# A helical minibinder against a C1q domain-containing protein

A phenylalanine sits beside a proline on a loop of the C1q domain-containing protein from Chryseobacterium glaciei, offering a binder an aromatic surface to lean on. The rest of the site combines strands rich in small residues with a loop bearing serine and threonine hydroxyls.

Target sequence: MKKHIFSLLAVINSLFSFSQIGINTPTPQKTLHVNGSLQVTRELNLGGDDATEGNAGNKGQILTSNGSGQVPNWTDPNTSAGSMTFSGLGERTTLSNIIQPSVTVYVPYETIPLISANLMYETSTNSFVVLKAGYYQCMAFIRFDFLSSPTGAANTGIFIVRNDFPNVIGAVTSSVISGQTGLYSNLAGIGYFNVGDKIKTAIIVGGKEWKYDVGNLSITRIN

Starting binder, 91 residues: MSEKEVEELKEKIKEIKNSKDLDYQEIKRVAEEVLENIDSFSKDQLKEVLEDIDEIMQKLFNPPAEKREEYRKAMAILNKVLKKIIEKLKE

Predicted structure:
């Protein structure tokens, strides 16, 4: 009887010694340590406690750390700090009517291949209208040609406009010399936009009558 | 506005065009006077003003560093004048 009690106590103590699970390791460093690959055929639930189910996230979410000792989160990649969300792209190719020297043109885009819920395009004002406040990175280019070569230097400008000129988040000015027929103008800028603000490209070409044709405006929100 | 007053306003525009130092308040005042009295100008007078404004605009592209914002405001109001003149010339 005493010998069976000692054997039973030794077995009980041995069972309590195996509270951690090591797969292909005799020295697990956490409650479960897999020293190899893991296949998960369905969802991965994270969080909860010993009696409650965690969550498997929603489609398209990524797993992000909250640091040591903390449960990870399922987060949307488009809301993470420092993330960038493509918001809009406007394109044009057709040749404009004749424009008088130094008249400001708000560049009309003919197709909108990409647009997110952050923006809408308003044809009547040639503008992307902001639907979600934040910082936006804008890149634009436009080609213009003179109807006749300038007799001297002709100054030009391209602008990324917040609402109306002269409220701009970016400006590039240049000069076209005598004998040149035209130029590509381009710029990039970053600015803050409130809901209802308008993003548009403005171009001004002085000296001679001119036309424009090819261009685009790409807009990306920065979180 | 009389013909004489229109010619005086045109002369003020030429003075601005020929100035070495462009002043936003002067440009704004003249621009507003043109806008308010545009029906007093003949089409030939408007074509002359359009050319003079283009020359002023070209000078505004190259501001002194301390006047960059001021010059951009001047460009904006002169653009309103240009668009109004062009609209008027199409009538």
């Amino acid at each position: 009887m005493k010998k069976h009690i000692f054997s039973l106590l030794a077995v009980i103590n041995s069972l309590f010694s195996f509270s951690q699970i090591g797969i292909n390791t005799p020295t697990p460093q956490k409650t479960l340590h897999v020293n190899g690959s893991l296949q998960v055929t369905r969802e991965l639930n994270l969080g909860g406690d010993d009696a409650t189910e965690g969550n498997a996230g929603n489609k398209g979410q990524i797993l992000t750390s909250n640091g040591s000792g903390q449960v990870p989160n399922w987060t949307d990649p488009n809301t993470s700090a420092g993330s960038m969300t493509f918001s809009g792209l406007g394109e044009r190719t057709t040749l404009s009517n004749i424009i008088q020297p130094s008249v400001t043109v708000y560049v009309p885009y003919e197709t909108i291949p990409l647009i997110s819920a952050n923006l809408m395009y308003e044809t009547s004002t040639n503008s992307f209208v902001v639907l979600k406040a934040g910082y936006y990175q804008c890149m634009a280019f436009i080609r213009f040609d003179f109807l006749s070569s300038p007799t001297g230097a002709a100054n030009t400008g391209i602008f990324i406009v917040r609402n109306d000129f002269p409220n701009v988040i970016g400006a590039v000015t240049s000069s076209v010399i005598s004998g040149q027929t035209g130029l590509y103008s381009n710029l990039a800028g970053i600015g803050y936009f409130n809901v209802g603000d308008k993003i548009k490209t403005a171009i001004i070409v002085g000296g001679k009558e001119w036309k424009y044709d090819v261009g685009n405006l790409s807009i990306t929100r920065i979180n | 506005m009389s013909e004489k007053e229109v010619e005086e306003l045109k002369e003020k525009i030429k003075e601005i065009k020929n100035s070495k130092d462009l002043d936003y308040q002067e440009i704004k005042r003249v621009a507003e006077e043109v806008l308010e009295n545009i029906d007093s100008f003949s089409k030939d007078q408007l074509k002359e003003v359009l050319e003079d404004i283009d020359e002023i605009m070209q000078k505004l592209f190259n501001p002194p560093a301390e006047k960059r914002e001021e010059y951009r405001k001047a460009m904006a109001i002169l653009n309103k004048v240009l668009k109004k003149i062009i609209e008027k010339l199409k009538e």

All structures and binding outcomes here are computed predictions, not measured results.

Binder helix 3 lies across target S102 and the strands carrying N155, T173 and I204. Helix 4 meets the target loops at Q100 to T104 and at F165 and P166. Each candidate makes two changes to the best design so far. Below, residues numbered up to 91 belong to the binder, and those from 100 upward to the target.

## Helix 3 beside the P101 loop

The first candidate combines L50Q and D54L. Binder L50 only grazes target Q100, while D54 rests against P101 and hydrogen bonds to S102 and the G207 backbone. The pair is expected to lower affinity sharply, and the starting design stays. The variant cannot be placed reliably on the target. Leucine's side chain cannot form aspartate's hydrogen bonds, a plausible cause, though L50Q may contribute.

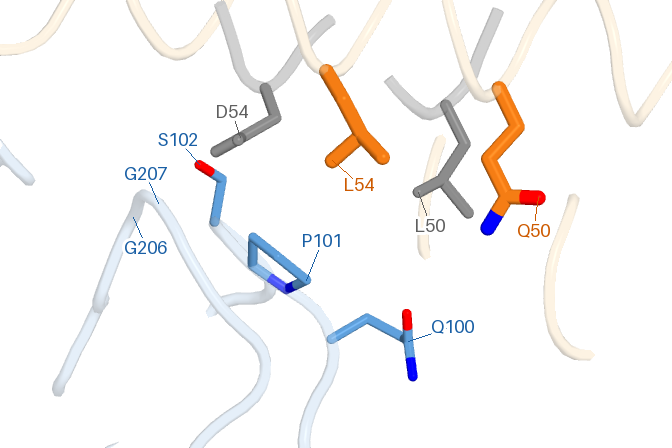
D54L and L50Q near target Q100, P101, S102 and G207, with old side chains gray, new ones orange and target residues blue. Throughout, dashed lines are the polar contacts of just the one model drawn; only those that persist from model to model count as bonds in the text.

The next candidate carries L50Y, at the position grazing Q100, and R68Y, at a helix 4 position with no lasting target contact. Calculations indicate that the pair favors complex formation, and both changes are carried forward. Y50 hydrogen bonds to the P101 backbone, while Y68 remains unengaged. Elsewhere, Q58 gains a bond to N155 and N62 gains bonds to N155 and T173, although some packing on P101 and V103 is lost. Tyrosine's length and hydroxyl probably let it reach a backbone group that leucine cannot use, but its contribution is not isolated.

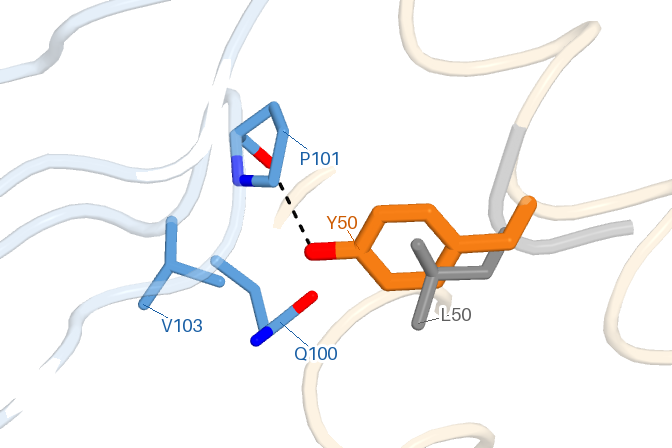
L50Y beside target Q100, P101 and V103.

Y50I removes the tyrosine bonded to P101, and Q58M replaces a glutamine that hydrogen bonds to N155 and lies against G206. Relative to the best design so far, the predicted interaction is much weaker. I50 finds no stable partner. M58 covers G206 and G207 but bonds to N155 only through its own backbone, and N62 also lets go of N155. Nonpolar contact seems a poor exchange for these hydrogen bonds.

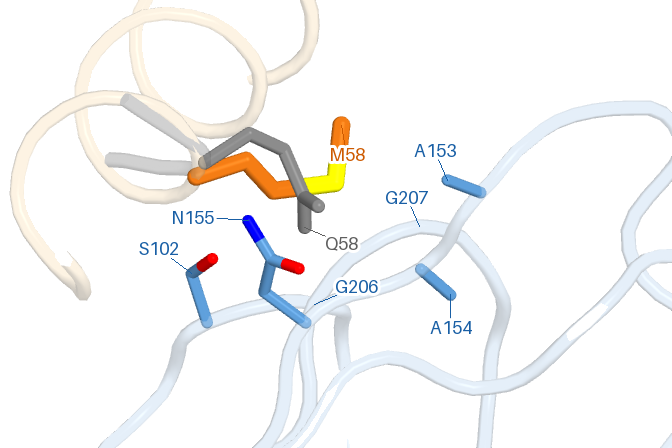
Q58M among target N155, G206 and G207.

## The T104 loop and the N155 strand

On helix 4, A76E changes an alanine touching F165 and P166, and N79F changes an asparagine bonded to the backbone and hydroxyl of T104. These changes are predicted to hurt binding badly. E76 keeps alanine's neighbors, while F79 lies against V103 and T104 without hydrogen bonding. Either the lost bonds or a charge beside a nonpolar patch could be responsible.

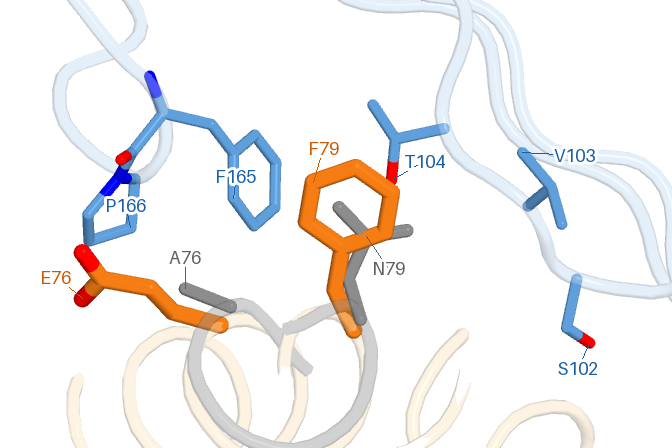
N79F and A76E with target V103, T104, F165 and P166.

D54S shortens the side chain linking S102 and G207, while N62D puts a charge on the binder loop residue bonded to N155 and T173. The computed result is a step back. S54 only brushes P101 and S102, D62 disengages, and Q58 loses part of its bonding to N155. Serine is probably too short to bridge the gap, and aspartate lacks asparagine's hydrogen bond donor.

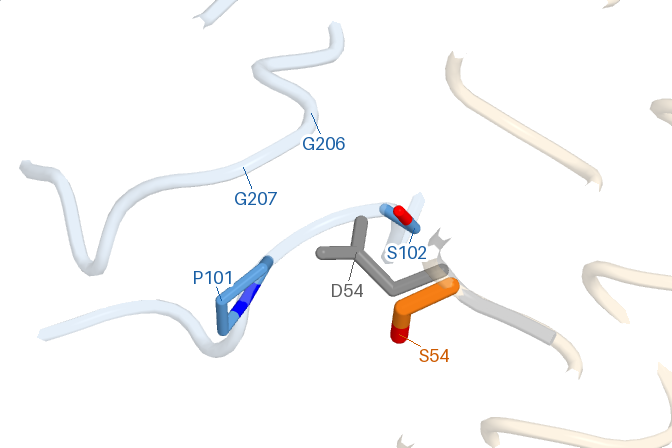
D54S near target P101, S102 and G207.

D54E lengthens the same link between S102 and G207, and Q58M again replaces the amide facing N155. This is probably a much worse binder, according to the calculations. E54 retains aspartate's hydrogen bonds and adds packing. M58 nestles against A154, N155 and G206 without glutamine's side-chain bonds, and N62 loses its bonds to N155 and T173. Both methionine candidates fare poorly, suggesting that position 58 needs a polar tip.

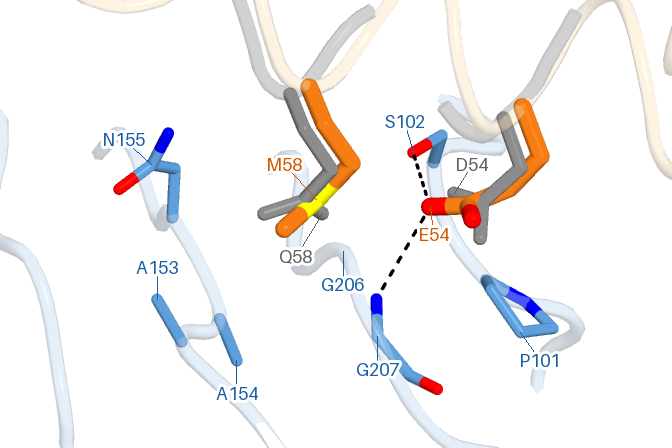
Q58M and D54E with target S102, A154, N155, G206 and G207.

D54G removes the side chain bonded to S102 and G207, and I86R replaces a helix 4 isoleucine resting on Q100. Affinity is expected to fall steeply. No dependable bound arrangement emerges, so contacts cannot explain the result. Glycine may loosen the helix as well as giving up aspartate's bonds.

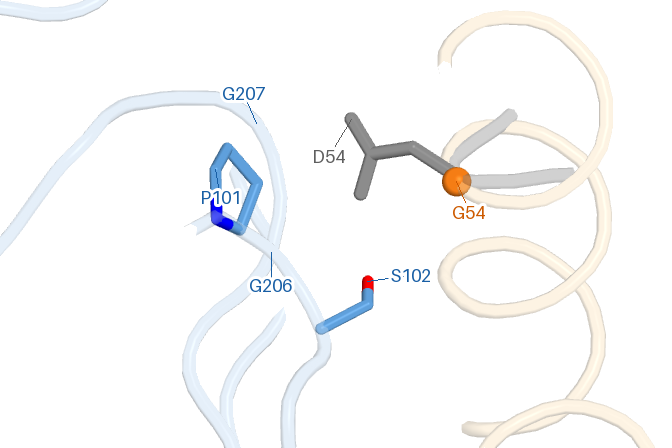
D54G, overlaid on the earlier design's pose, near target P101, S102 and G207.

Q58N shortens the amide facing N155 and G206, while N79D turns the amide bonded to T104 into a carboxylate. Calculations indicate that the pair favors the complex, and both changes join L50Y and R68Y in the best design so far. N58 keeps glutamine's contacts and adds a bond to the A153 backbone. D79 holds T104 as before, and K83 gains a bond to that threonine's hydroxyl. M57 now reaches I204 and F61 reaches G206, although N62 releases N155. The shorter amide may seat helix 3 more closely, and the carboxylate may accept hydrogen bonds more strongly; neither change can take sole credit.

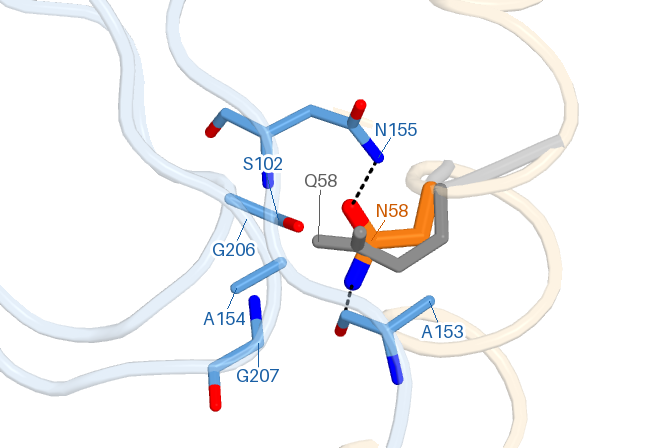
Q58N beside target A153, N155 and G206.

D54S again shortens the partner of S102 and G207, now with D79N restoring the amide at T104. Relative to the best design so far, the modelled interaction is far weaker. S54 bonds to S102 but not G207. N79 keeps aspartate's contacts, while K83 loses its bond to the T104 hydroxyl. The broken link to G207 and the loss of negative charge are both plausible causes.

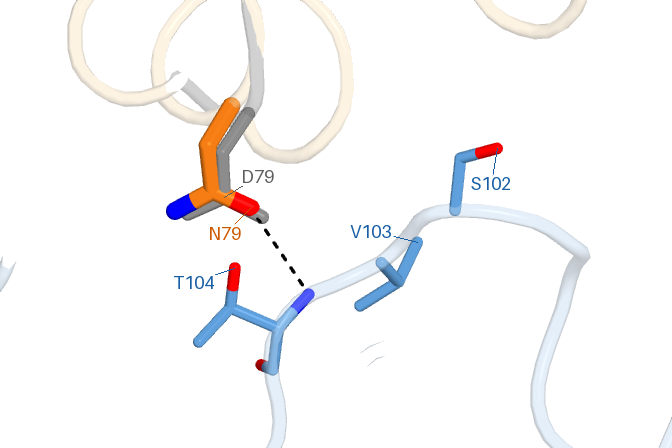
D79N beside target S102, V103 and T104.

R72P replaces an arginine lying against F165, and D79L replaces the aspartate bonded to T104. The changes are predicted to hurt binding severely, leaving the binder's position uncertain. Proline may distort helix 4, and leucine offers threonine no side-chain hydrogen bond.

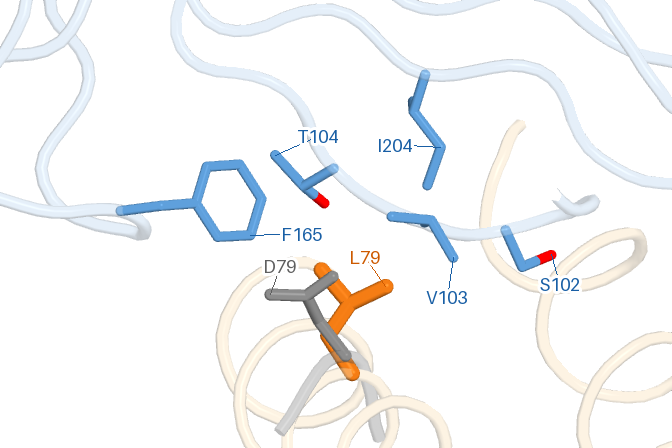
D79L with target V103, T104, F165 and I204.

Y50K exchanges the tyrosine bonded to P101 for lysine, alongside D79N at the T104 contact. The prediction is a large regression. K50 bonds to Q100 instead, and both N79 and K83 lose their bonds to the T104 hydroxyl. A flexible lysine may anchor this loop less well than tyrosine, though the two changes cannot be separated.

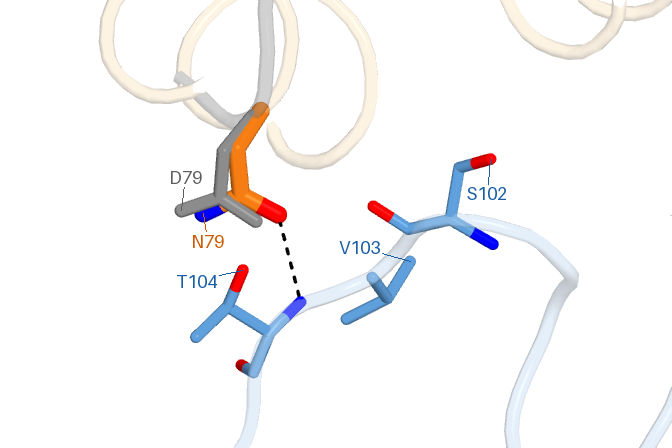
D79N facing target S102, V103 and T104.

## The strand surface and the F165 loop

D54G strips away the link between S102 and G207, while F61Y adds a hydroxyl to the helix 3 ring covering N155, T156, G157, T173, I204 and G206. The calculations mark this as probably a worse binder. G54 bonds to S102 through its backbone alone, Y61 loses T156, G157 and G206, and N58 sheds some contacts. The target's glycines probably form a shallow bed for the ring, with little room for a hydroxyl, although D54G could also account for the decline.

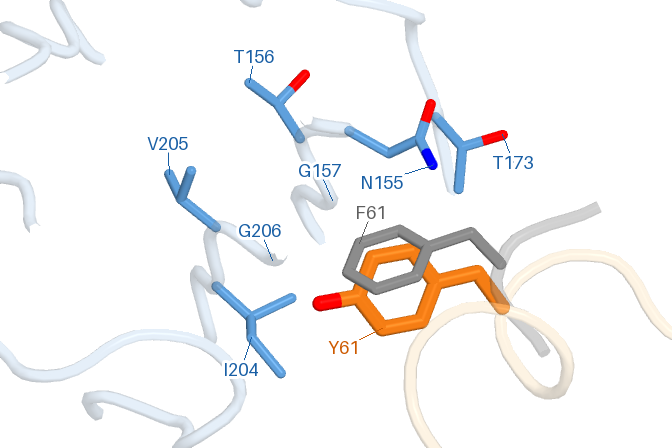
F61Y over target N155, G157, T173, I204 and G206.

N62I replaces the asparagine bonded to T173, and A76P replaces the alanine against F165 and P166. The pair is expected to lower affinity. I62 merely skims N155, T173 and S175, P76 touches only F165, and M57 leaves I204. A lost hydrogen bond and proline's strain on the helix are both reasonable explanations.

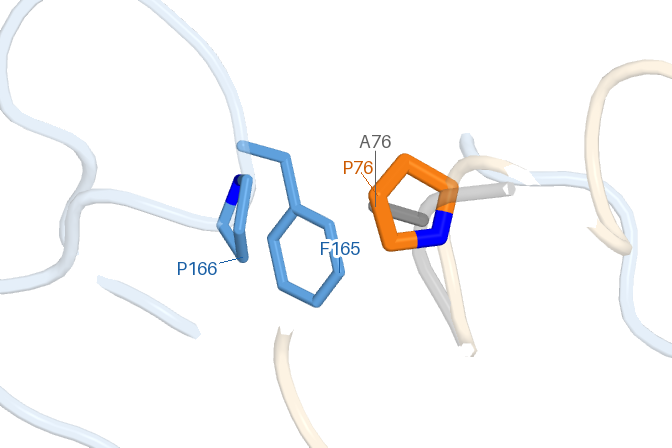
A76P beside target F165 and P166.

D54V puts a branched nonpolar residue at the link between S102 and G207, with D79N at T104. Calculations indicate that these changes strongly disfavor the complex. N79 preserves the T104 contacts, but V54 touches only P101, and M57, N58 and F61 lose packing along I204 and G206. Without aspartate's bonds, helix 3 may sit less snugly on that strand.

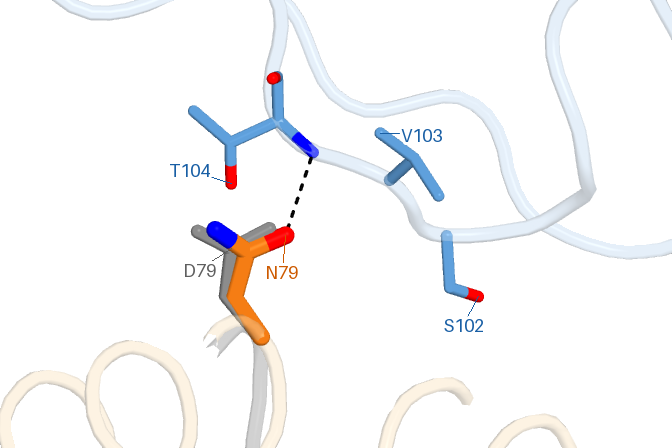
D79N next to target S102, V103 and T104.

N58Q lengthens the amide bonded to A153 and N155, and A76Q enlarges the alanine at F165 and P166. Relative to the best design so far, the predicted interaction is about equally strong, and neither change is kept. Q58 still bonds to N155 but loses A153, while Q76 rests on F165 and bonds to its backbone. Both changes may be tolerated, or their effects may cancel. K83 loses its bond to the T104 hydroxyl here too, suggesting that this bond is not decisive.

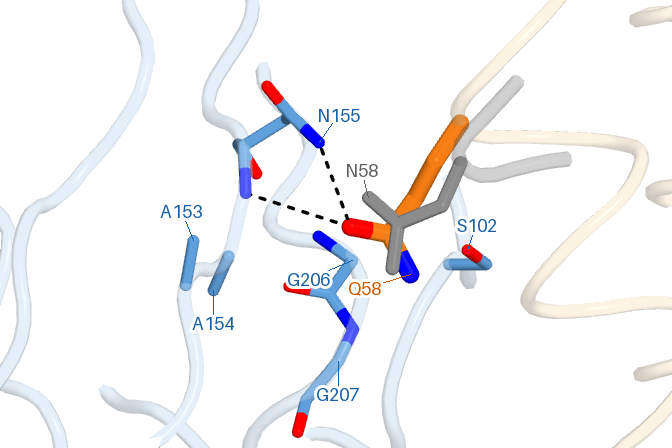
N58Q near target A153, N155 and G206.

N62E places an acid at the T173 contact, and A76V adds bulk against F165 and P166. The changes are computed to hurt binding. E62 loses T173 and only brushes N155, V76 keeps alanine's partners, and F61 slips off G206. The missing hydrogen bond may matter, as may valine's poorer fit in a helix.

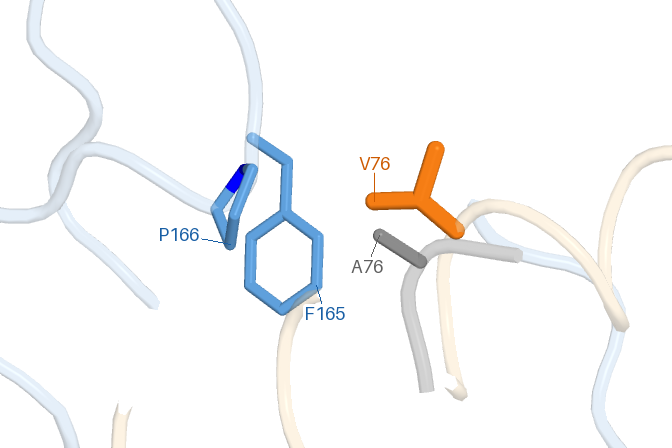
A76V against target F165 and P166.

F61Y again alters the ring spread across the strands, now with K73P at a helix 4 lysine that just reaches P166. The prediction is a large step back. Y61 retains only N155 and I204, P73 has no lasting contact, and M57, N58 and A76 each lose some packing. A displaced ring, a bent helix or both could explain such widespread loosening.

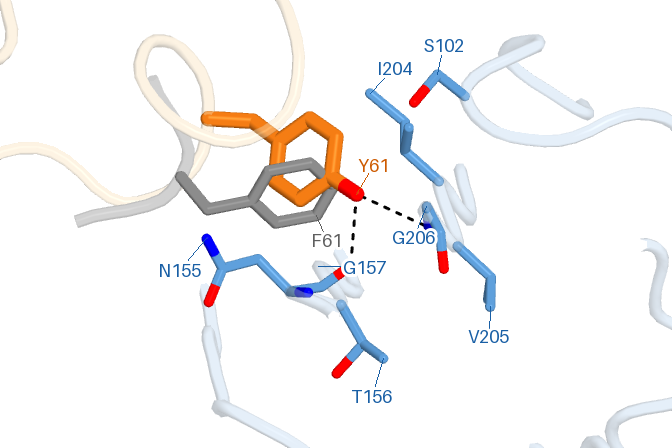
F61Y with target N155, T156, G157, I204 and G206.

## The whole interface

The best design overall carries L50Y, Q58N, R68Y and N79D. It is predicted to bind far better than the start, with a confidently modelled interface.

Final sequence: MSEKEVEELKEKIKEIKNSKDLDYQEIKRVAEEVLENIDSFSKDQLKEVYEDIDEIMNKLFNPPAEKYEEYRKAMAILDKVLKKIIEKLKE

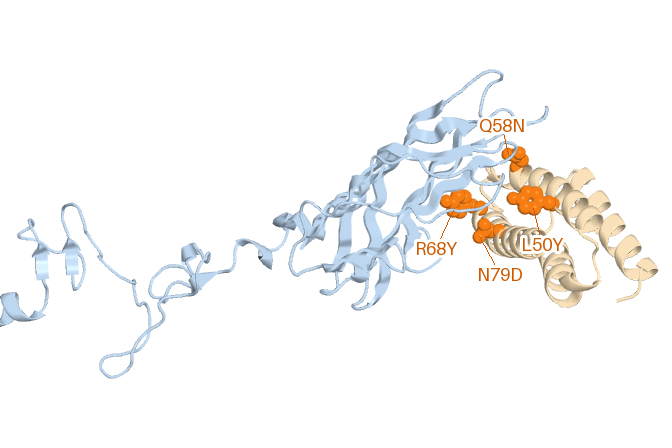
The final complex, with the target pale blue, the binder pale orange and side chains that differ from the start as orange spheres.

Because the changes come in pairs, preferences at single positions remain inferences. Along helix 3, the predictions favor tyrosine at 50 for the P101 backbone, aspartate at 54 to bridge S102 and G207, and an amide at 58 for N155. Phenylalanine at 61 covers the strands, supported by M57, and asparagine at 62 reaches T173. On helix 4, they favor aspartate at 79 against T104, with R72, M75 and A76 around F165, and L82, K83 and I86 along the Q100 to T104 loop. Position 76 may also accept glutamine.

The predictions argue against replacing D54, putting nonpolar side chains at 58 or 79, placing an acid at 62, adding a hydroxyl to F61, or introducing proline into helix 4.